Student: The target is a head-tail adaptor protein from Clostridiaceae: MKGNEYYKKYIEKLINANPTDITIKRQVKTDDGYGGETVTTTSHSIKGHLYSKKTVRELLDISGQRTAFAAVAAEKLLCLPTEDIEEGDTFTVENRKYKVSLVKNYLDICQQIELTVIKT

The starting binder is a nanobody: QVQLQESGGGLVQAGGSLRLSCAASGNNVKYAYMGWYRQAPGKEREFVAGIFLEFEFYADSVKGRFTISRDNAKNTVYLQMNSLKPEDTAVYYCAAQWEDDYYEYWGQGTQVTVSS

The two are predicted to dock like this:
């Protein structure tokens, strides 16, 4: 078995053991044929694993000198490659609204999604 | 151009510990699918542990006893093996793959022998 097949298998297990069902909201702009556009919001469901990652960052000034350390928690979504998710999509989980800021694709193994939390 | 070099194998008594190292050159382990595999005599090679992104994966037979980790500054992946058992005796291989590289890379292997 190739190495990436093992990682795909374990990623699938992780998602299926810790699932979050997500309703994606996506704005779609369509040319109205008269020089304007219409905006519609579509929705569809995906499944993923919503999680938090702590990162310790060096804080640098403009000269590149270290000024401090910070612990930053970032929320991310892990989903299978077949899930339909794009930058700019939004969704709400447990009264927290998220916007998809970056989609990182890893071949046939997974998509790792960076999120921005919109305060309410 | 990618090369993987395992080290840290040896002979150890049951209940003991070893730490295996896999030093990589030619590519950055931070972005690799890195793993440890083992092969005992007369058996097929089996997955032991893997690290990808911030996730660690373990075969059921080693969960709770083995820990995989990555040191990006040294471009090295480790396998800390605790509570070793005679059935852990095998040649241990490091393997790596990058998403932008078709080939899967393997080290030469390091022998781990656990005596009772």
């Amino acid at each position: 078995m190739k190495g990436n097949e093992y990682y795909k298998k374990y990623i699938e297990k992780l998602i299926n053991a810790n699932p979050t069902d997500i309703t994606i909201k996506r704005q779609v702009k369509t040319d109205d044929g008269y020089g304007g556009e219409t905006v519609t919001t579509t929705s569809h469901s995906i499944k993923g694993h919503l999680y938090s990652k702590k990162t310790v960052r060096e804080l640098l000034d403009i000269s590149g000198q270290r000024t401090a350390f910070a612990a930053v928690a970032a929320e991310k979504l892990l989903c299978l490659p077949t899930e339909d998710i794009e930058e700019g999509d939004t969704f709400t989980v447990e009264n927290r609204k998220y916007k998809v800021s970056l989609v990182k694709n890893y071949l046939d193994i997974c998509q790792q999604i960076e999120l921005t939390v919109i305060k309410t | 151009q990618v090369q993987l070099q395992e080290s840290g194998g040896g002979l150890v008594q049951a209940g003991g510990s070893l730490r295996l190292s896999c030093a990589a050159s030619g590519n950055n382990v931070k972005y690799a699918y890195m793993g440890w595999y083992r092969q005992a005599p007369g058996k097929e090679r089996e997955f032991v542990a893997g690290i990808f992104l911030e996730f660690e994966f373990y075969a059921d037979s080693v969960k709770g006893r083995f820990t995989i980790s990555r040191d990006n500054a040294k471009n090295t992946v480790y396998l800390q093996m605790n509570s070793l058992k005679p059935e852990d005796t095998a040649v241990y291989y490091c393997a790596a793959q990058w998403e932008d590289d078709y080939y899967e890379y393997w080290g030469q292997g390091t022998q781990v022998t656990v005596s009772s």

How does it sit?

Tutor: All structures and binding outcomes here are computed predictions, not measurements. Numbering runs sequentially along each chain, without an antibody scheme. The binder's Y33, Y37, F47, F52 and F57 surround a target helix bearing Y6, Y7, Y10 and I11. CDR2 also reaches the target's strands through L53, E54 and F55, while E99 in CDR3 lies against target Y106 and L107. This design is our first reference, the best so far, on which each trial builds.

Student: The first trial swaps in F52I and F57L. Is binding stronger or weaker?

Tutor: Neither; it's predicted to be about equal, so the reference stands. In CDR2, I52 keeps target Y7 and trades Y106 and C110 for I109. L57 holds target Y7 and Y10 but loses I11. Neither aromatic ring appears essential.

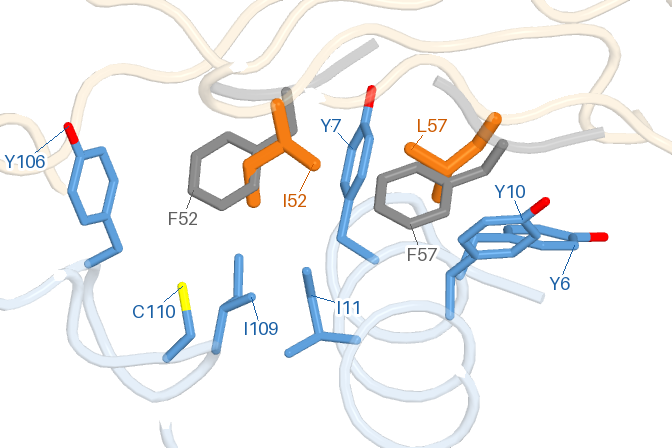
F52I and F57L near target Y7, Y10 and I109, with old side chains gray, new ones orange and target residues blue. In every panel, a dashed line is a polar contact in that particular model; the text follows the consensus of the predictions, so the two can differ.

Student: What happens to binding with F55W and F57W?

Tutor: It likely goes down. F55 rests on target L14, Y51 and L78, with F57 on the helix nearby, and the variant has no reliable placement. Two tryptophans may crowd this surface.

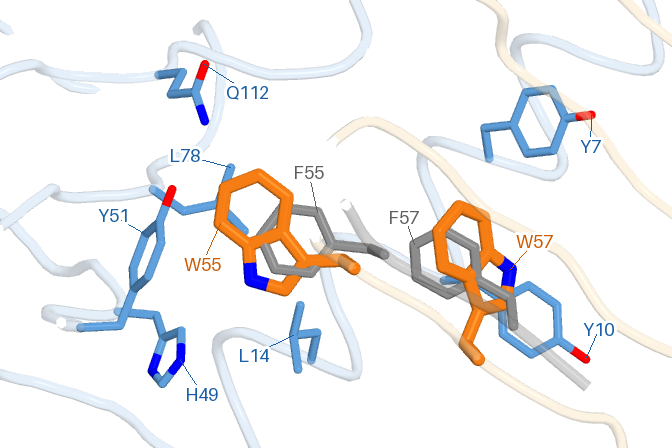
F55W and F57W beside target Y7, Y10, L14 and Y51.

Student: Assume Y33I, G50Y, E54Q and A59M are introduced. Is binding predicted to drop?

Tutor: Yes, it's predicted to drop, and the pose is uncertain. E54 forms salt bridges with target K53 and K76, which neutral glutamine cannot do. But Y33 also loses its ring beside target Y7, and two marginal CDR2 positions grow, so the cause is unresolved.

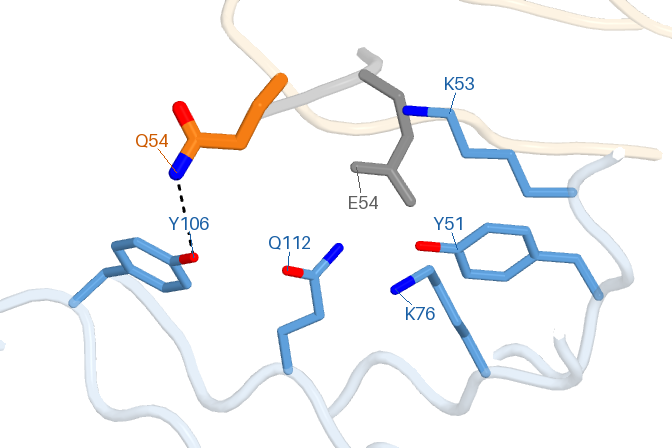
E54Q among target Y51, K53, K76 and Q112.

Student: How would you characterise the impact of L53V and F57G on the bound state?

Tutor: It's predicted to be destabilised. Valine shortens the side chain that meets target Y106 and Q112, and glycine removes one from the target helix. Lost packing is plausible, though the new contacts can't be trusted.

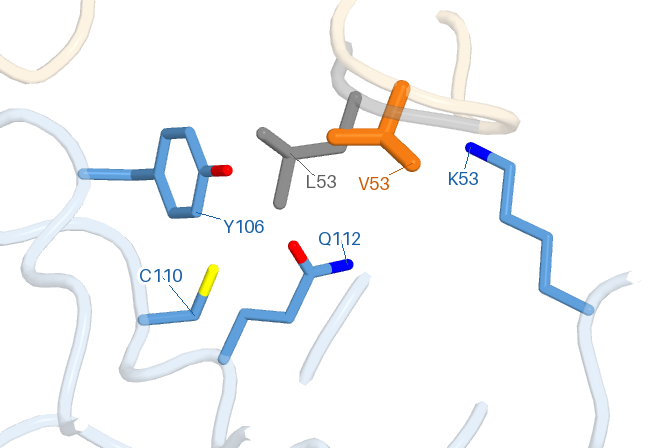
L53V near target Y106, C110 and Q112.

Student: Pick the word for binding with F57H and Y58M: stronger or weaker?

Tutor: Weaker, in the prediction, with no settled pose. Histidine is more polar than phenylalanine and may suit target Y7, Y10 and I11 less well. Y58 only grazes target Y10, but its swap could contribute.

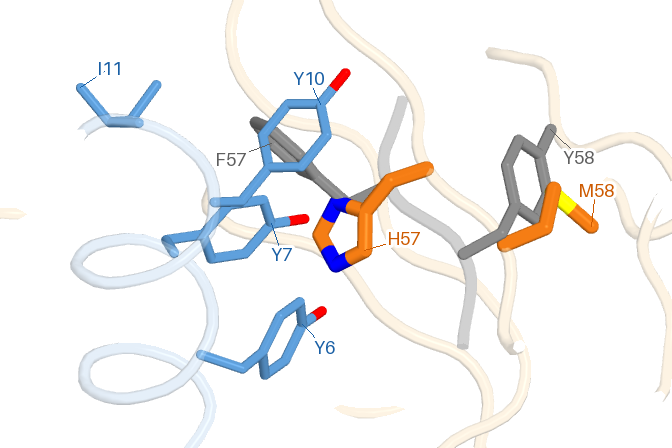
F57H and Y58M beside target Y7, Y10 and I11.

Student: Where does binding go with Y33D and E54N?

Tutor: It likely goes down, and no dependable pose emerges. Aspartate puts a charge where CDR1's Y33 meets target Y7 and I109, while asparagine removes the charge facing the target lysines. Either could be costly.

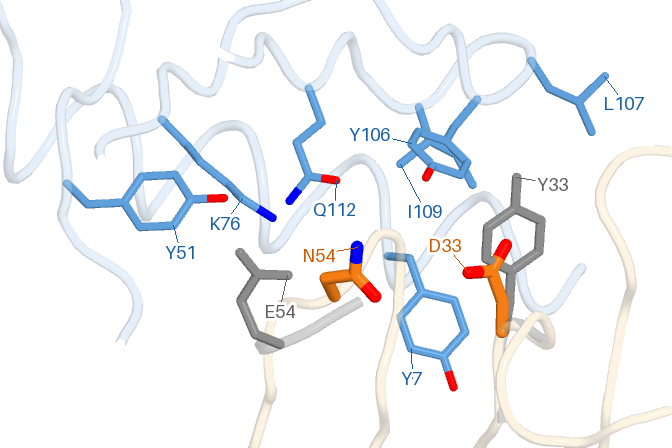
E54N and Y33D, laid onto the reference pose, near target Y7, K76 and I109.

Student: Suppose the swaps are L53V and E99D. Is binding predicted to drop?

Tutor: Yes, a drop is predicted. Both keep their chemistry but lose a carbon, so L53's contact with target Q112 or E99's with target Y106 and L107 may fall out of reach. The placement is too uncertain to confirm that.

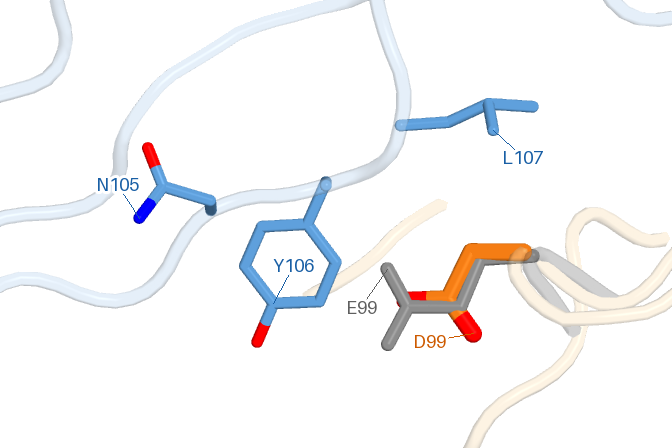
E99D beside target N105, Y106 and L107.

Student: How do Y33E, F52N, F57L and Y102L affect the bound state?

Tutor: It's destabilised in the prediction, leaving no clear pose. Three rings touching target Y7 go at once, two replaced by polar groups, which probably strips hydrophobic cover from the helix. Y102, in CDR3, has no steady contact to lose.

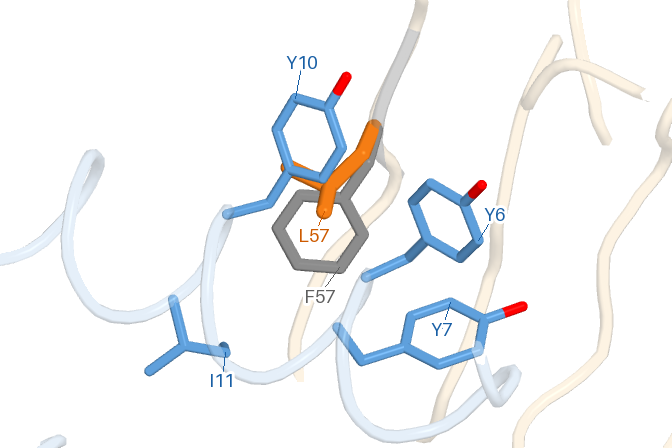
F57L, laid onto the reference pose, near target Y7, Y10 and I11.

Student: With F55E and F57I, is binding stronger or weaker?

Tutor: It's expected to be weaker. The variant can't be placed reliably, but glutamate would bring a charge into F55's greasy site by target L14 and L78. The share owed to F57I is unknown.

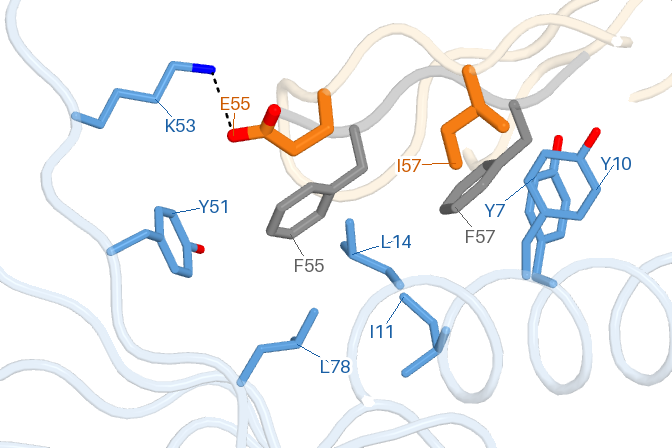
F55E and F57I near target Y10, L14, Y51 and L78.

Student: What happens to binding in the F55W, Q97S variant?

Tutor: It likely stays put, so the reference is unchanged. W55 keeps target L14, Y51 and L78 and adds I11, while L53 loses target Q112. Position 97 in CDR3 only brushes target N4 either way. Tryptophan seems to fit at 55, which points to F57W, or the pairing, in the double-tryptophan trial.

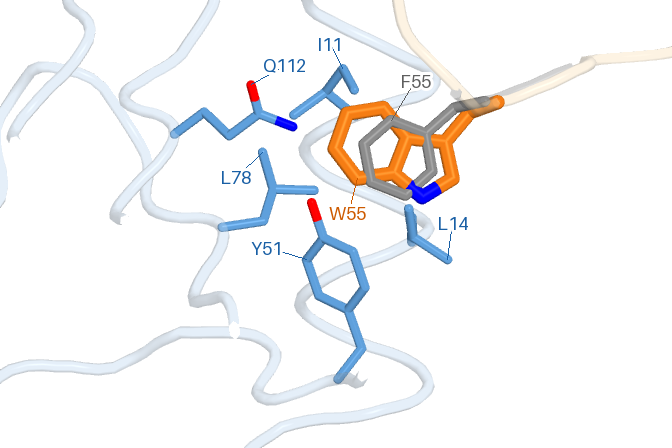
F55W among target I11, L14, Y51 and L78.

Student: Assume F52I and E99K are introduced. Is binding predicted to drop?

Tutor: No, it's predicted to rise, and this becomes the reference. I52 leaves target Y7, Y106 and C110 for the aliphatic I11 and I109, and K99 keeps target Y106 but not L107. Y33, F55 and Q97 gain target Y106, H49 and L107 respectively, while F57 loses target Y7. Since F52I comes out level alongside F57L, the charge reversal may help, but neither swap is tested alone.

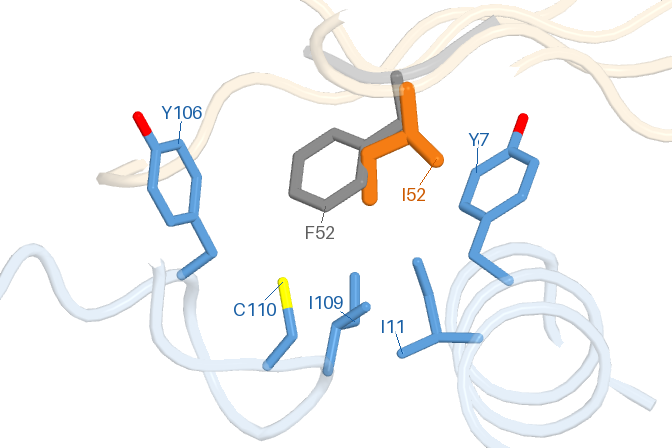
F52I near target Y7, I11, Y106 and I109.

Student: From that reference, what is the impact of G35N and L53V on the bound state?

Tutor: It's predicted to be greatly destabilised, without a trustworthy pose. G35 in CDR1 hydrogen-bonds through its backbone to target Y7, and a side chain might obstruct that approach. L53V again accompanies a loss, though never on its own.

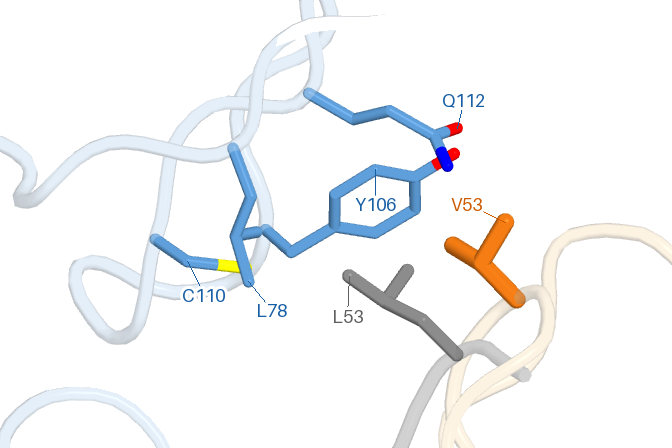
L53V beside target L78, Y106 and Q112.

Student: Stronger or weaker with G35F, E54S, K99Q and E104K?

Tutor: Far weaker, by prediction. The swaps add bulk beside target Y7, remove E54's salt bridge to target K76, and alter the CDR3 residues touching target Y106 and the G3 backbone. With no credible pose, their effects can't be separated.

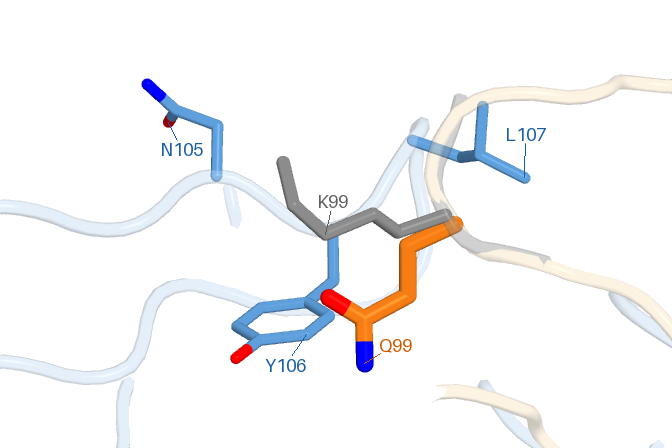
K99Q, laid onto the reference pose, near target N105, Y106 and L107.

Student: What becomes of binding with M34I, F55R, F57Y and K99Y?

Tutor: It likely falls sharply, and the new contacts are unresolved. Arginine may be a poor match for F55's site at target L14, H49, Y51 and L78. M34 hardly meets the target, but F57 on its helix and K99 on its Y106 could also matter.

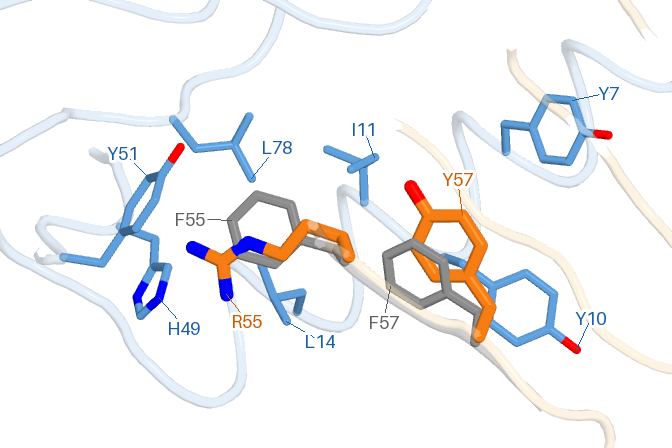
F55R and F57Y, laid onto the reference pose, near target Y10, L14, H49 and Y51.

Student: Suppose Y33R and L53G go in. Is binding predicted to drop?

Tutor: Yes, a steep drop is predicted, with no firm placement. Y33 lies against target Y7, Y106 and I109, and L53 against target Y106 and Q112. Adding a charge and deleting a side chain probably breaks up this shared patch.

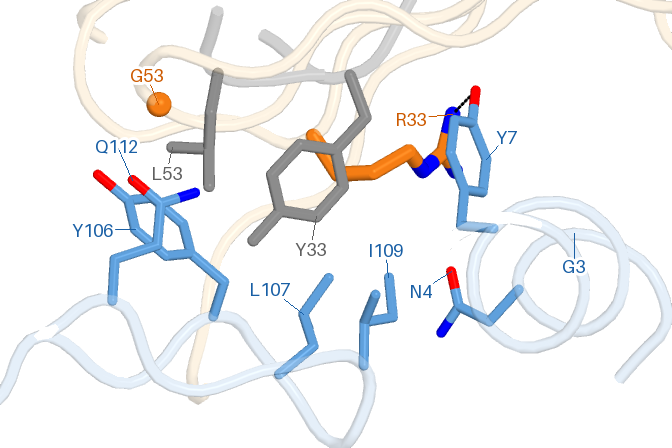
Y33R and L53G near target Y7, Y106, I109 and Q112.

Student: How would you describe the bound state with Y33D and E54Y?

Tutor: As strongly destabilised in the model, its geometry uncertain. Aspartate again replaces a well-packed ring, and tyrosine lacks E54's charge for target K76. It may also be too bulky to keep the hydrogen bonds to target Y51 and Q112.

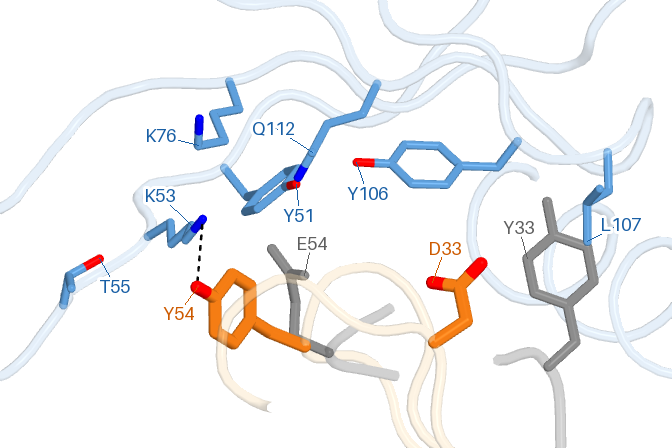
E54Y and Y33D near target Y51, K76, Y106 and Q112.

Student: Which word fits binding with G35V and E54D: stronger or weaker?

Tutor: Weaker, by a large predicted margin, with no convincing pose. Aspartate keeps the charge but may fall short of target Y51, K76 and Q112. Equally, valine at 35 could crowd target Y7.

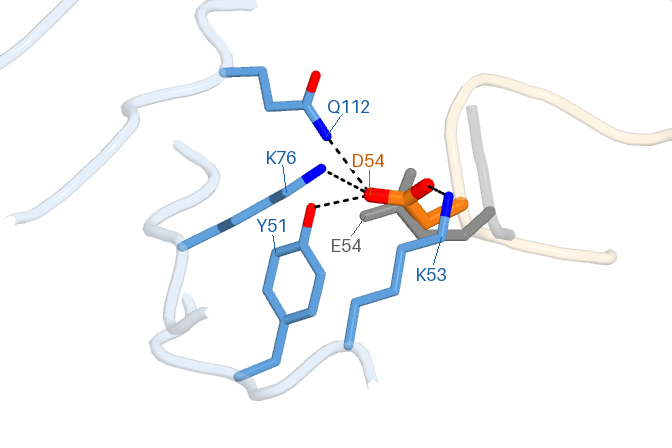
E54D among target Y51, K53, K76 and Q112.

Student: What happens to binding with N28I and Y58V?

Tutor: It likely goes up, and both swaps join the reference. Their own contacts don't explain it: position 28 in CDR1 has no steady partner, and 58 only skims target Y10, before and after. Elsewhere, A32 gains target L107, and Y33 trades target Y106 for G3 and N4, suggesting that CDR1 resettles.

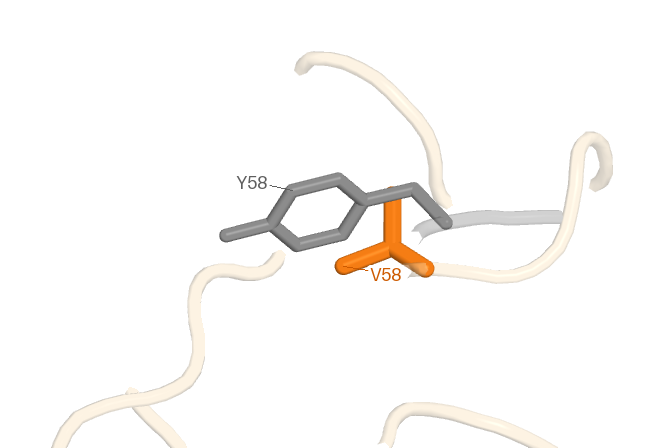
Y58V, with no target residue close enough to be drawn.

Student: Assume K30S, A32L, E56P and F57P are added. Is binding predicted to drop?

Tutor: No, it's predicted to rise, making this the reference. In CDR1, the larger L32 exchanges target L107 for Y106 and I109, while position 30 still has no steady contact. P56 just brushes target Y10, and P57 keeps that tyrosine while trading target I11 and L14 for Y7.

Framework Y37 leaves target Y6 and hydrogen-bonds to the target's G3 backbone. Target Y10 passes from the binder's F47 to I52, and M34 loses a backbone hydrogen bond to target Y7. Leucine may fill hydrophobic space and the prolines may stiffen CDR2, but no swap can be credited alone.

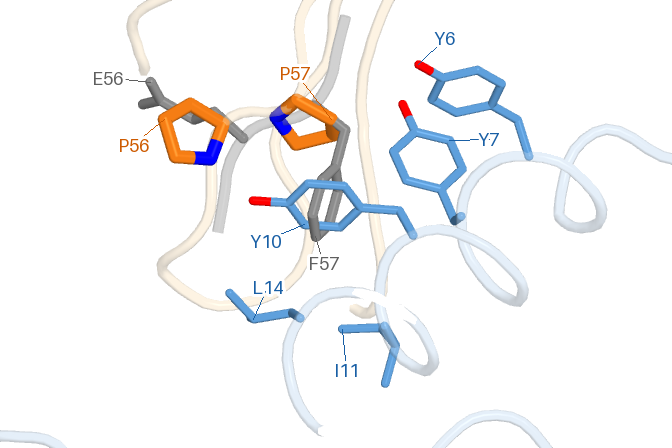
F57P and E56P beside target Y7, Y10, I11 and L14.

Student: Which design is best overall?

Tutor: This last one, predicted to bind far better than the start, with a confidently modelled interface. It carries N28I, K30S, A32L, F52I, E56P, F57P, Y58V and E99K: QVQLQESGGGLVQAGGSLRLSCAASGNIVSYLYMGWYRQAPGKEREFVAGIILEFPPVADSVKGRFTISRDNAKNTVYLQMNSLKPEDTAVYYCAAQWKDDYYEYWGQGTQVTVSS

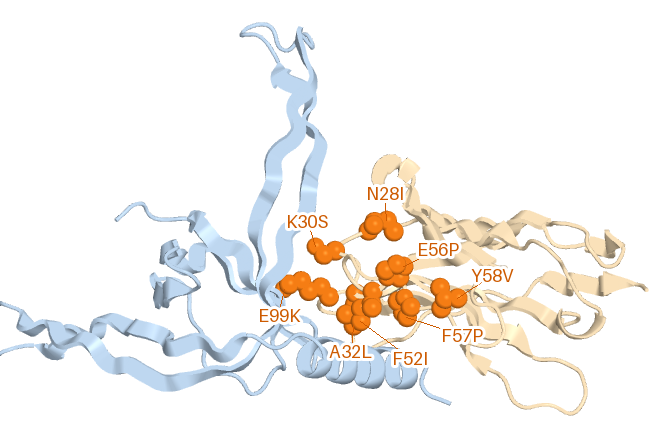
The final complex, target pale blue and binder pale orange, with side chains that differ from the start as orange spheres.

Student: So what does this target want from a binder?

Tutor: The predictions favor hydrophobic cover for the target helix around Y7, Y10 and I11, supplied by the binder's Y33, F47, I52 and P57. Positions 52 and 57 needn't be aromatic. They favor leucines at 32 and 53 against target Y106, a large aromatic at 55 against target L14, Y51 and L78, and glutamate at 54, bridging target K53 and K76 and hydrogen-bonding to Y51 and Q112. In CDR3, Q97, K99 and E104 add hydrogen bonds around target G3, N4 and N105.

They disfavor charge at 33 or 55, a side chain at 35, a shorter one at 53, and replacing E54. Those swaps always come with others, so each warning is an inference from combinations.